Side-chain changes in a nanobody directed at a Bacteroidota molybdopterin-binding protein

The site on this molybdopterin-binding protein from Bacteroidota posed a mixed chemical problem. A binder had to cover nonpolar strand residues, satisfy exposed backbone groups and accommodate a helix bearing a glutamate, a lysine and a histidine close together. All structures and statements about binding here came from computation rather than experiment.

Target sequence: MKKISIAIALFISTQTMAQTPLAPTENFSIEGKTDQPKTISLTDLKGLAVVHIDSLVITNHLHQKKSVLKNITGVLLKDVLEKVIITQPNPKLLSEYYFVCIASDNYKAVFSWNELFNNELGKHVMIITGVDGKTGQAMDSRIALISPTDEATGRRYVKGLQKIIIERAL

Starting nanobody sequence: QVQLVESGGGLVQAEGSLRLSCLVSGDVSSSAIYGWYRQAPGKQREFVARIFGNGTKMYADSVRGRFTISKDNSKKTLYLQMGSLQPEDTAVYYCRLVSYGDYWGQGTQVTVSS

Backbone model:
Amino acid sequence: MKKISIAIALFISTQTMAQTPLAPTENFSIEGKTDQPKTISLTDLKGLAVVHIDSLVITNHLHQKKSVLKNITGVLLKDVLEKVIITQPNPKLLSEYYFVCIASDNYKAVFSWNELFNNELGKHVMIITGVDGKTGQAMDSRIALISPTDEATGRRYVKGLQKIIIERAL
Amino acid sequence: QVQLVESGGGLVQAEGSLRLSCLVSGDVSSSAIYGWYRQAPGKQREFVARIFGNGTKMYADSVRGRFTISKDNSKKTLYLQMGSLQPEDTAVYYCRLVSYGDYWGQGTQVTVSS
């Protein structure tokens, strides 16, 4: 009786392995190695410098064209993260920190502290709030993240950005 | 050993157009990032436009839809096509190259009269 119930629950769990559809996000949290975790809404992005990209080809890991994002509007990820206090014992150790950016469907992309704050990359990694003439509530994912200089731009295209976790290398 | 020389600045009436050029010399990475920046009197230098090695173009909000960045690899020249110019666009315009190093030109003056 108990064995059958456990087996049914396990099979039900595996039968629900299909990924849920991407849920759009209207905010995301910043958590982990910070004394002041935050929730960042579309409204909270006001006041940051706005940048635009006319078009960006999204490629998969094989460099094949999958889509083209047009009329992209957003803010730099580094400008959002500059408002966050990283919990660290010594500022020399910041080079050991990284950010795990997590979509609502659990897709993940990683940026190091050095990539964002000690490299030119940080001047073009964007949180985007408008694509293809759609903004805010009209945008399919509402909040997304892109890294437009990546060779495979789809690798770090995080749609429905839900969470950024600040971590330190072991 | 990268050098950048801007040209094409000048005086123009509001709603007018200008095309800035930046001649690039020296050894440049295929992943180099080219850009235009500007500095108005009494203000900090600000980003205007950027073109990446993959051809992707990025613009500041204040110039979107009016300015176009481009490059001609055969002529080693970066361009900024500026349309619908307003007095607020008055500034010294600098081209920038991020390659094996971070390089700036000396700037070219753009003055937009009302």

Residues were numbered sequentially along each chain, without an antibody numbering scheme, and every change was made in the binder. In the starting model, binder F47, T56 and M58 lay against a nonpolar patch that included target V51 and I53. Binder Y59 and D61 formed backbone hydrogen bonds with target H52 and V50, while CDR2 and CDR3 met the helix carrying target E120, K123 and H124. This design was the first running best.

In trial 1, the F52Y variant was predicted to bind much less avidly than the running best. Binder F52, in CDR2, had rested against target H124 and T149. The tyrosine variant could not be placed reliably on the target, so the effect of the added hydroxyl could not be traced to a contact.

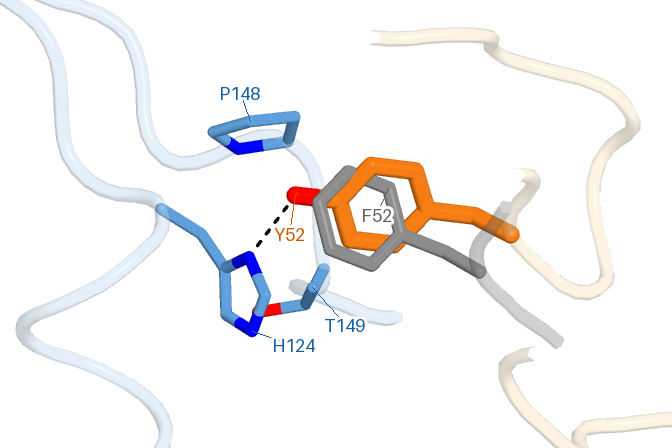
F52Y is shown with target H124, P148 and T149, with the old side chain in gray, the new one in orange and target residues in blue. The close-ups each come from a single predicted structure, whose polar contacts are dashed; the description keeps to bonds found in a majority of the models.

In trial 2, with I33G and K57T made together, predicted recognition of the target deteriorated sharply. Binder I33, in CDR1, had only grazed target E120 and H124, and K57, in CDR2, had been at the margin of target H52, I53 and D54. No dependable complex emerged, and neither change could be singled out.

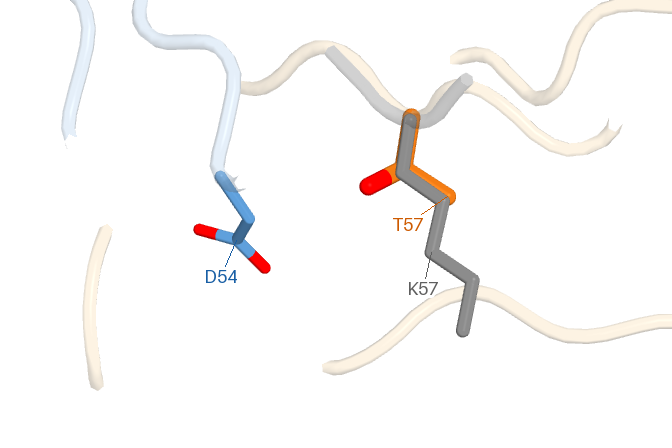
K57T is shown with target D54.

In trial 3, introducing Y59F and R96Q greatly increased the predicted affinity. At binder position 59, in CDR2, phenylalanine kept the backbone hydrogen bond to target H52 and the packing on target D54. In CDR3, R96 had formed a salt bridge with target E120 but had also held a positive charge near target K123. The neutral Q96 merely brushed that lysine, and binder D102 gained a salt bridge to it. Relief of repulsion plausibly contributed, although the changes came as a pair. Both were carried forward.

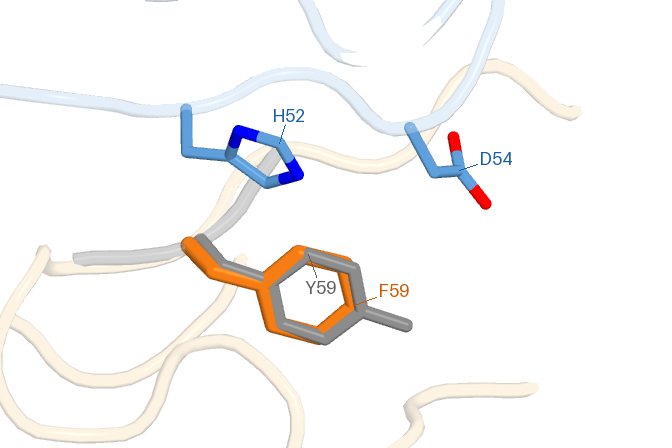
Y59F is shown with target H52 and D54.

In trial 4, with Q96R in place, the target was predicted to be engaged worse than by the running best. The arginine regained its salt bridge to target E120, but again approached target K123, and the bridge from binder D102 to that lysine disappeared. This single reversal suggested that glutamine accounted for at least part of the preceding gain, and Q96 stayed.

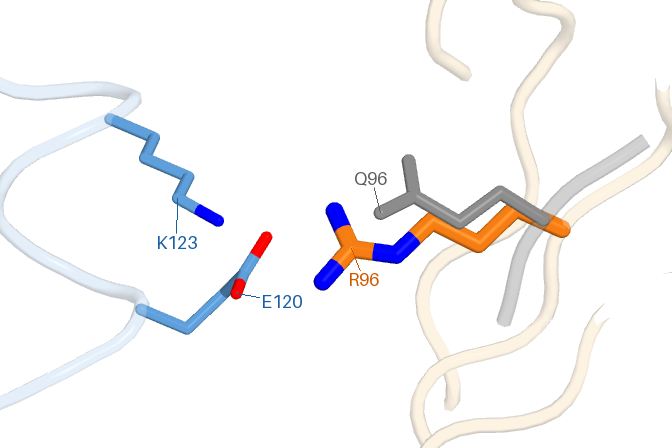
Q96R is shown with target E120 and K123.

In trial 5, the variant carrying S99A and Y100D was expected to bind about as well as the running best. In CDR3, S99 had lightly touched target E120 and K123, while Y100 had packed against and hydrogen-bonded to target N118. Neither replacement kept a persistent contact, so those interactions appeared dispensable in this background. The pair was not adopted.

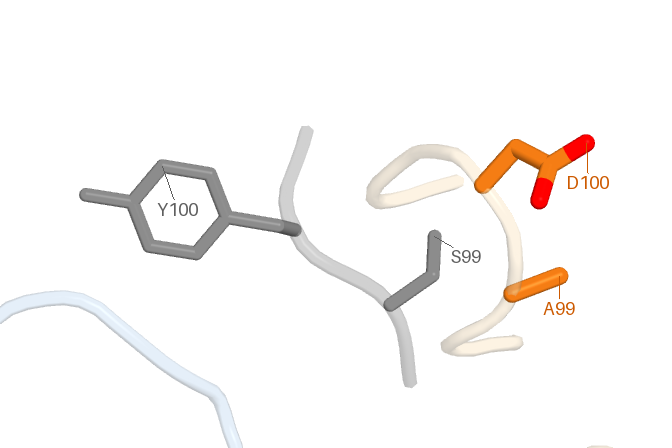
Y100D and S99A are shown with the old binder laid onto the new pose and no target residue near enough to be drawn.

In trial 6, when N54V was made, predicted recognition deteriorated. Binder N54, in CDR2, had hydrogen-bonded to the backbone of target P148, in a loop. Valine has no polar side-chain group and made no lasting contact in exchange. The lost bond was the likely cost, and asparagine was retained.

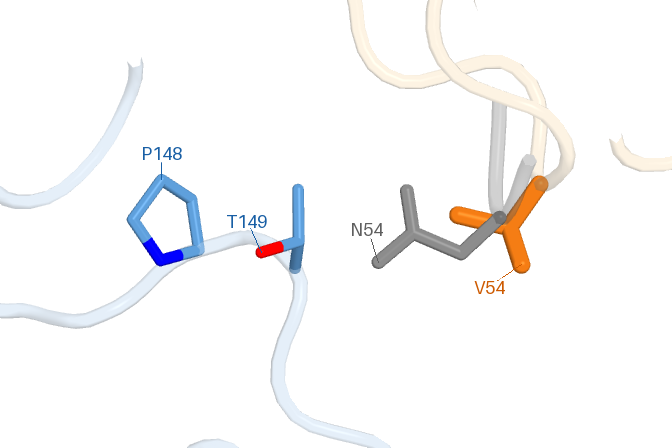
N54V is shown with target P148 and T149.

In trial 7, introducing I33T increased the computed affinity. In the running best, binder I33 had packed against target H124. Threonine is also branched but carries a hydroxyl, which formed a hydrogen bond to target E120, and binder S99 gained one to the same residue. Small neutral donors seemed to suit this carboxylate, serving it without bringing positive charge near target K123. T33 joined F59 and Q96 in the running best.

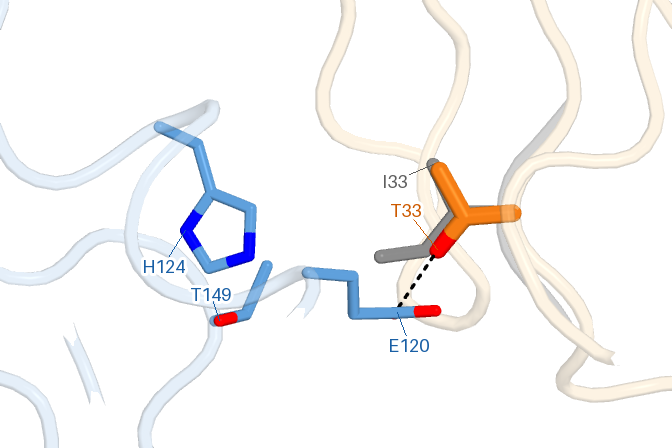
I33T is shown with target E120, H124 and T149.

In trial 8, with Q96R now placed alongside T33, the target was predicted to be engaged far worse than by the running best. Where glutamine had made only glancing contact, arginine again set its charge near target K123, this time without a salt bridge to target E120. Binder F59 picked up packing on target D54. Repulsion with the lysine was the feature common to both reversals, and Q96 was kept.

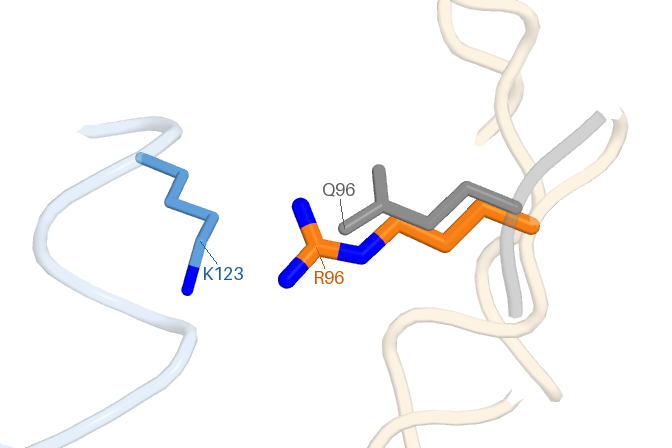
Q96R is shown with target K123.

In trial 9, the variant with R50Q and F59Y was predicted to bind less avidly than the running best. Binder R50, in CDR2, had lain against target K123 and hydrogen-bonded to its backbone. The shorter glutamine bonded to target H124 instead, and binder S99 lost its bond to target E120. Y59 kept the backbone bond to target H52 and added packing on target D54. The lost contacts clustered at the helix, but neither change was isolated, and neither was kept.

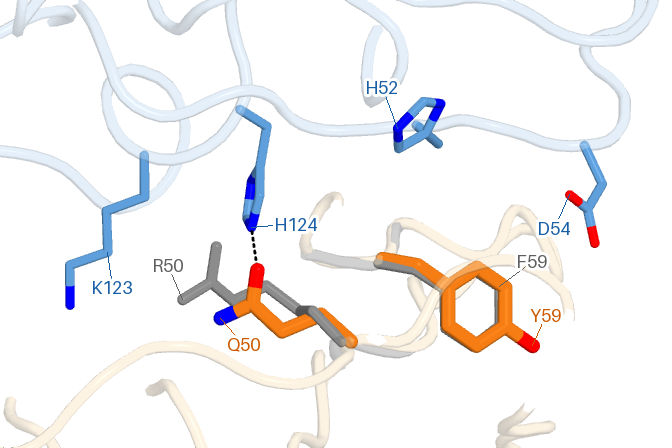
F59Y and R50Q are shown with target H52, D54, K123 and H124.

In trial 10, once S99N and D102Q were made, predicted recognition deteriorated. Binder N99 did not reproduce the serine's hydrogen bond to target E120, and uncharged Q102 could not sustain the salt bridge to target K123. The bond from binder T33 to target E120 and the packing of binder V98 on target K123 also vanished, although F59 gained contact with target D54. The polar network around the helix appeared to have loosened as a whole, and the pair was discarded.

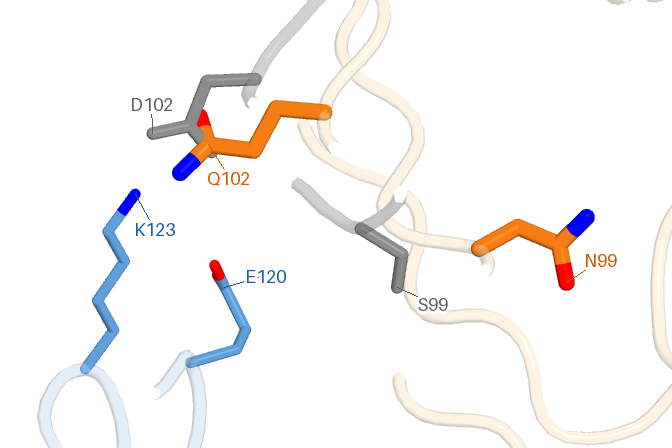
D102Q and S99N are shown with target E120 and K123.

In trial 11, introducing R50K and F52Y greatly decreased the predicted affinity. Binder K50 kept the hydrogen bond to the backbone of target K123, but shifted its packing to target H124 and bonded to that residue too. Y52 retained the ring contacts with target H124 and T149, adding a hydrogen bond to the histidine and packing on target P148. These richer contacts did not explain the decline, and the running best stood.

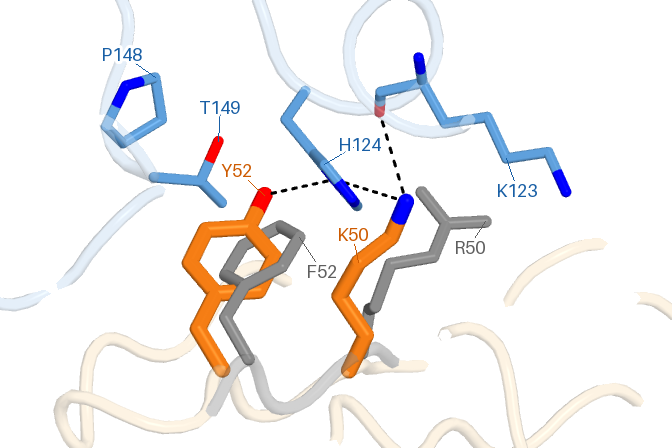
F52Y and R50K are shown with target K123, H124, P148 and T149.

In trial 12, with K57D and F59D in place, modelled engagement was far worse than for the running best. Binder D57 put a negative charge near target D54, where lysine had been only loosely in contact. D59 preserved the backbone bond to target H52, and binder R64 gained a hydrogen bond to target T73. Repulsion and the loss of the aromatic ring were both plausible causes, and both changes were dropped.

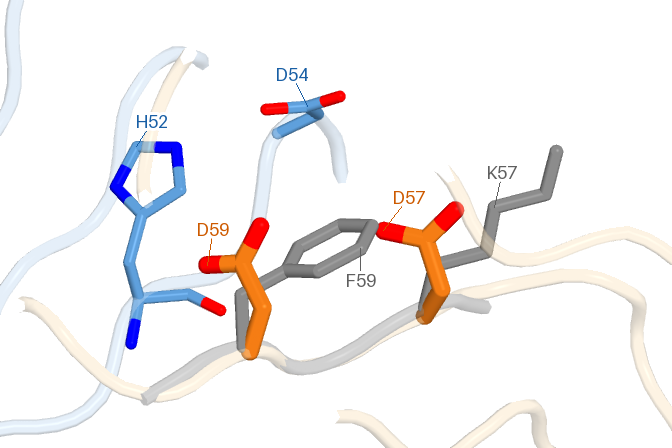
F59D and K57D are shown with target H52 and D54.

In trial 13, the F52N variant was expected to bind much less avidly than the running best. Asparagine still touched target T149 but no longer packed on target H124, and binder M58 lost contact with target M126. New contacts from binder R50 to target H124 and from binder R64 to target T73 apparently did not compensate. A small polar group seemed a poor substitute for the phenyl ring, which was retained.

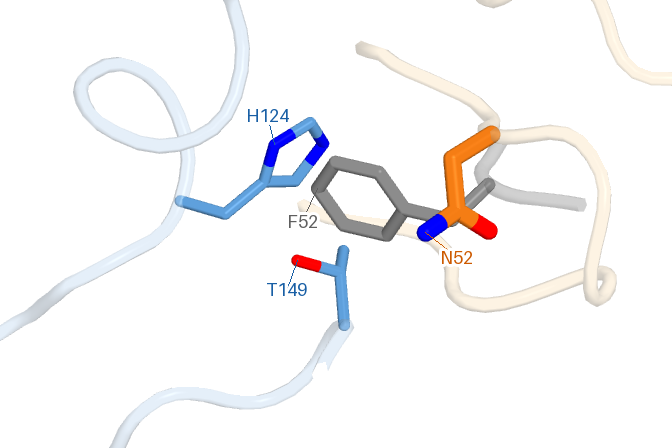
F52N is shown with target H124 and T149.

In trial 14, when F52Y was made alone on the running best, predicted recognition deteriorated. Tyrosine packed on target H124 and T149 just as phenylalanine had, so the contacts offered no explanation. Taken with the other variants at this position, the result suggested a preference for a ring without polar groups, and F52 remained.

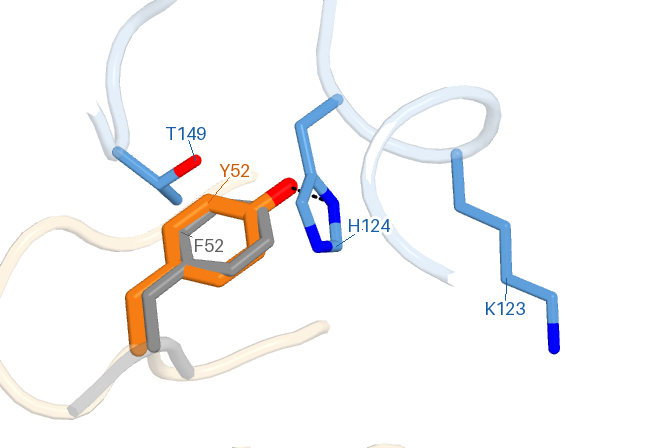
F52Y is shown with target K123, H124 and T149.

In trial 15, introducing T56V and F59Y increased the predicted affinity. Binder V56, in CDR2, packed on target I53 as threonine had, and Y59 kept the backbone bond to target H52. Exchanging a hydroxyl for a methyl group may have suited the nonpolar isoleucine, but the unchanged contacts did not account for the gain or assign it to either change. Both were carried forward.

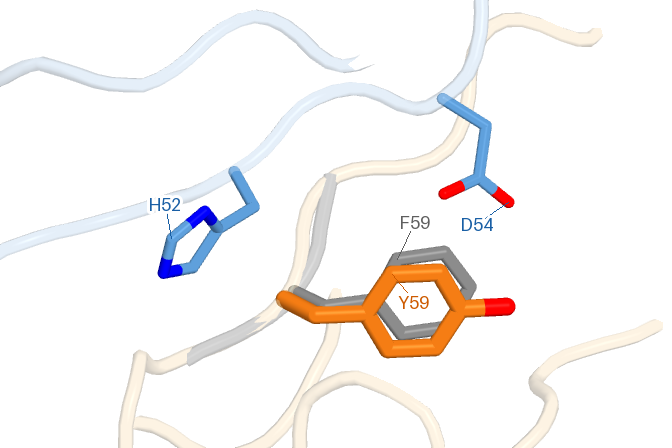
F59Y is shown with target H52 and D54.

This design was the best overall, with a confidently modelled interface and much stronger predicted binding than the start. Since position 59 had returned to tyrosine, it differed from the start only by I33T, T56V and R96Q.

Final nanobody sequence: QVQLVESGGGLVQAEGSLRLSCLVSGDVSSSATYGWYRQAPGKQREFVARIFGNGVKMYADSVRGRFTISKDNSKKTLYLQMGSLQPEDTAVYYCQLVSYGDYWGQGTQVTVSS

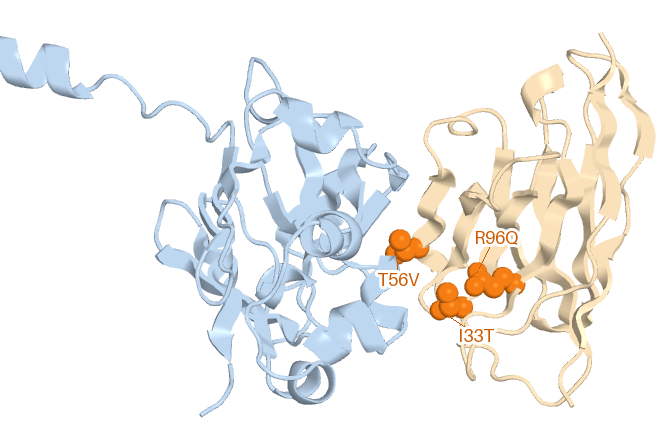
The whole final complex is shown with the target in pale blue, the binder in pale orange and side chains that differ from the start as orange spheres.

At the target helix, the predictions favored small hydroxyl donors at binder positions 33 and 99 for target E120, an aspartate at 102 for target K123, and neutral glutamine at 96. Binder R50, which reached the backbone of that lysine, was kept despite its own positive charge. The predictions also favored phenylalanine at binder position 52 against target H124 and T149, and asparagine at 54 for the backbone of target P148. Along the strands, the best design used nonpolar F47, V56 and M58 to cover target V51, I53, L76 and M126. An aromatic residue at 59, with binder D61 and R64, held target V50 and H52, although F47, M58, D61 and R64 were never varied. The predictions disfavored arginine at binder position 96, tyrosine or asparagine at 52, valine at 54 and paired aspartates at 57 and 59 near target D54.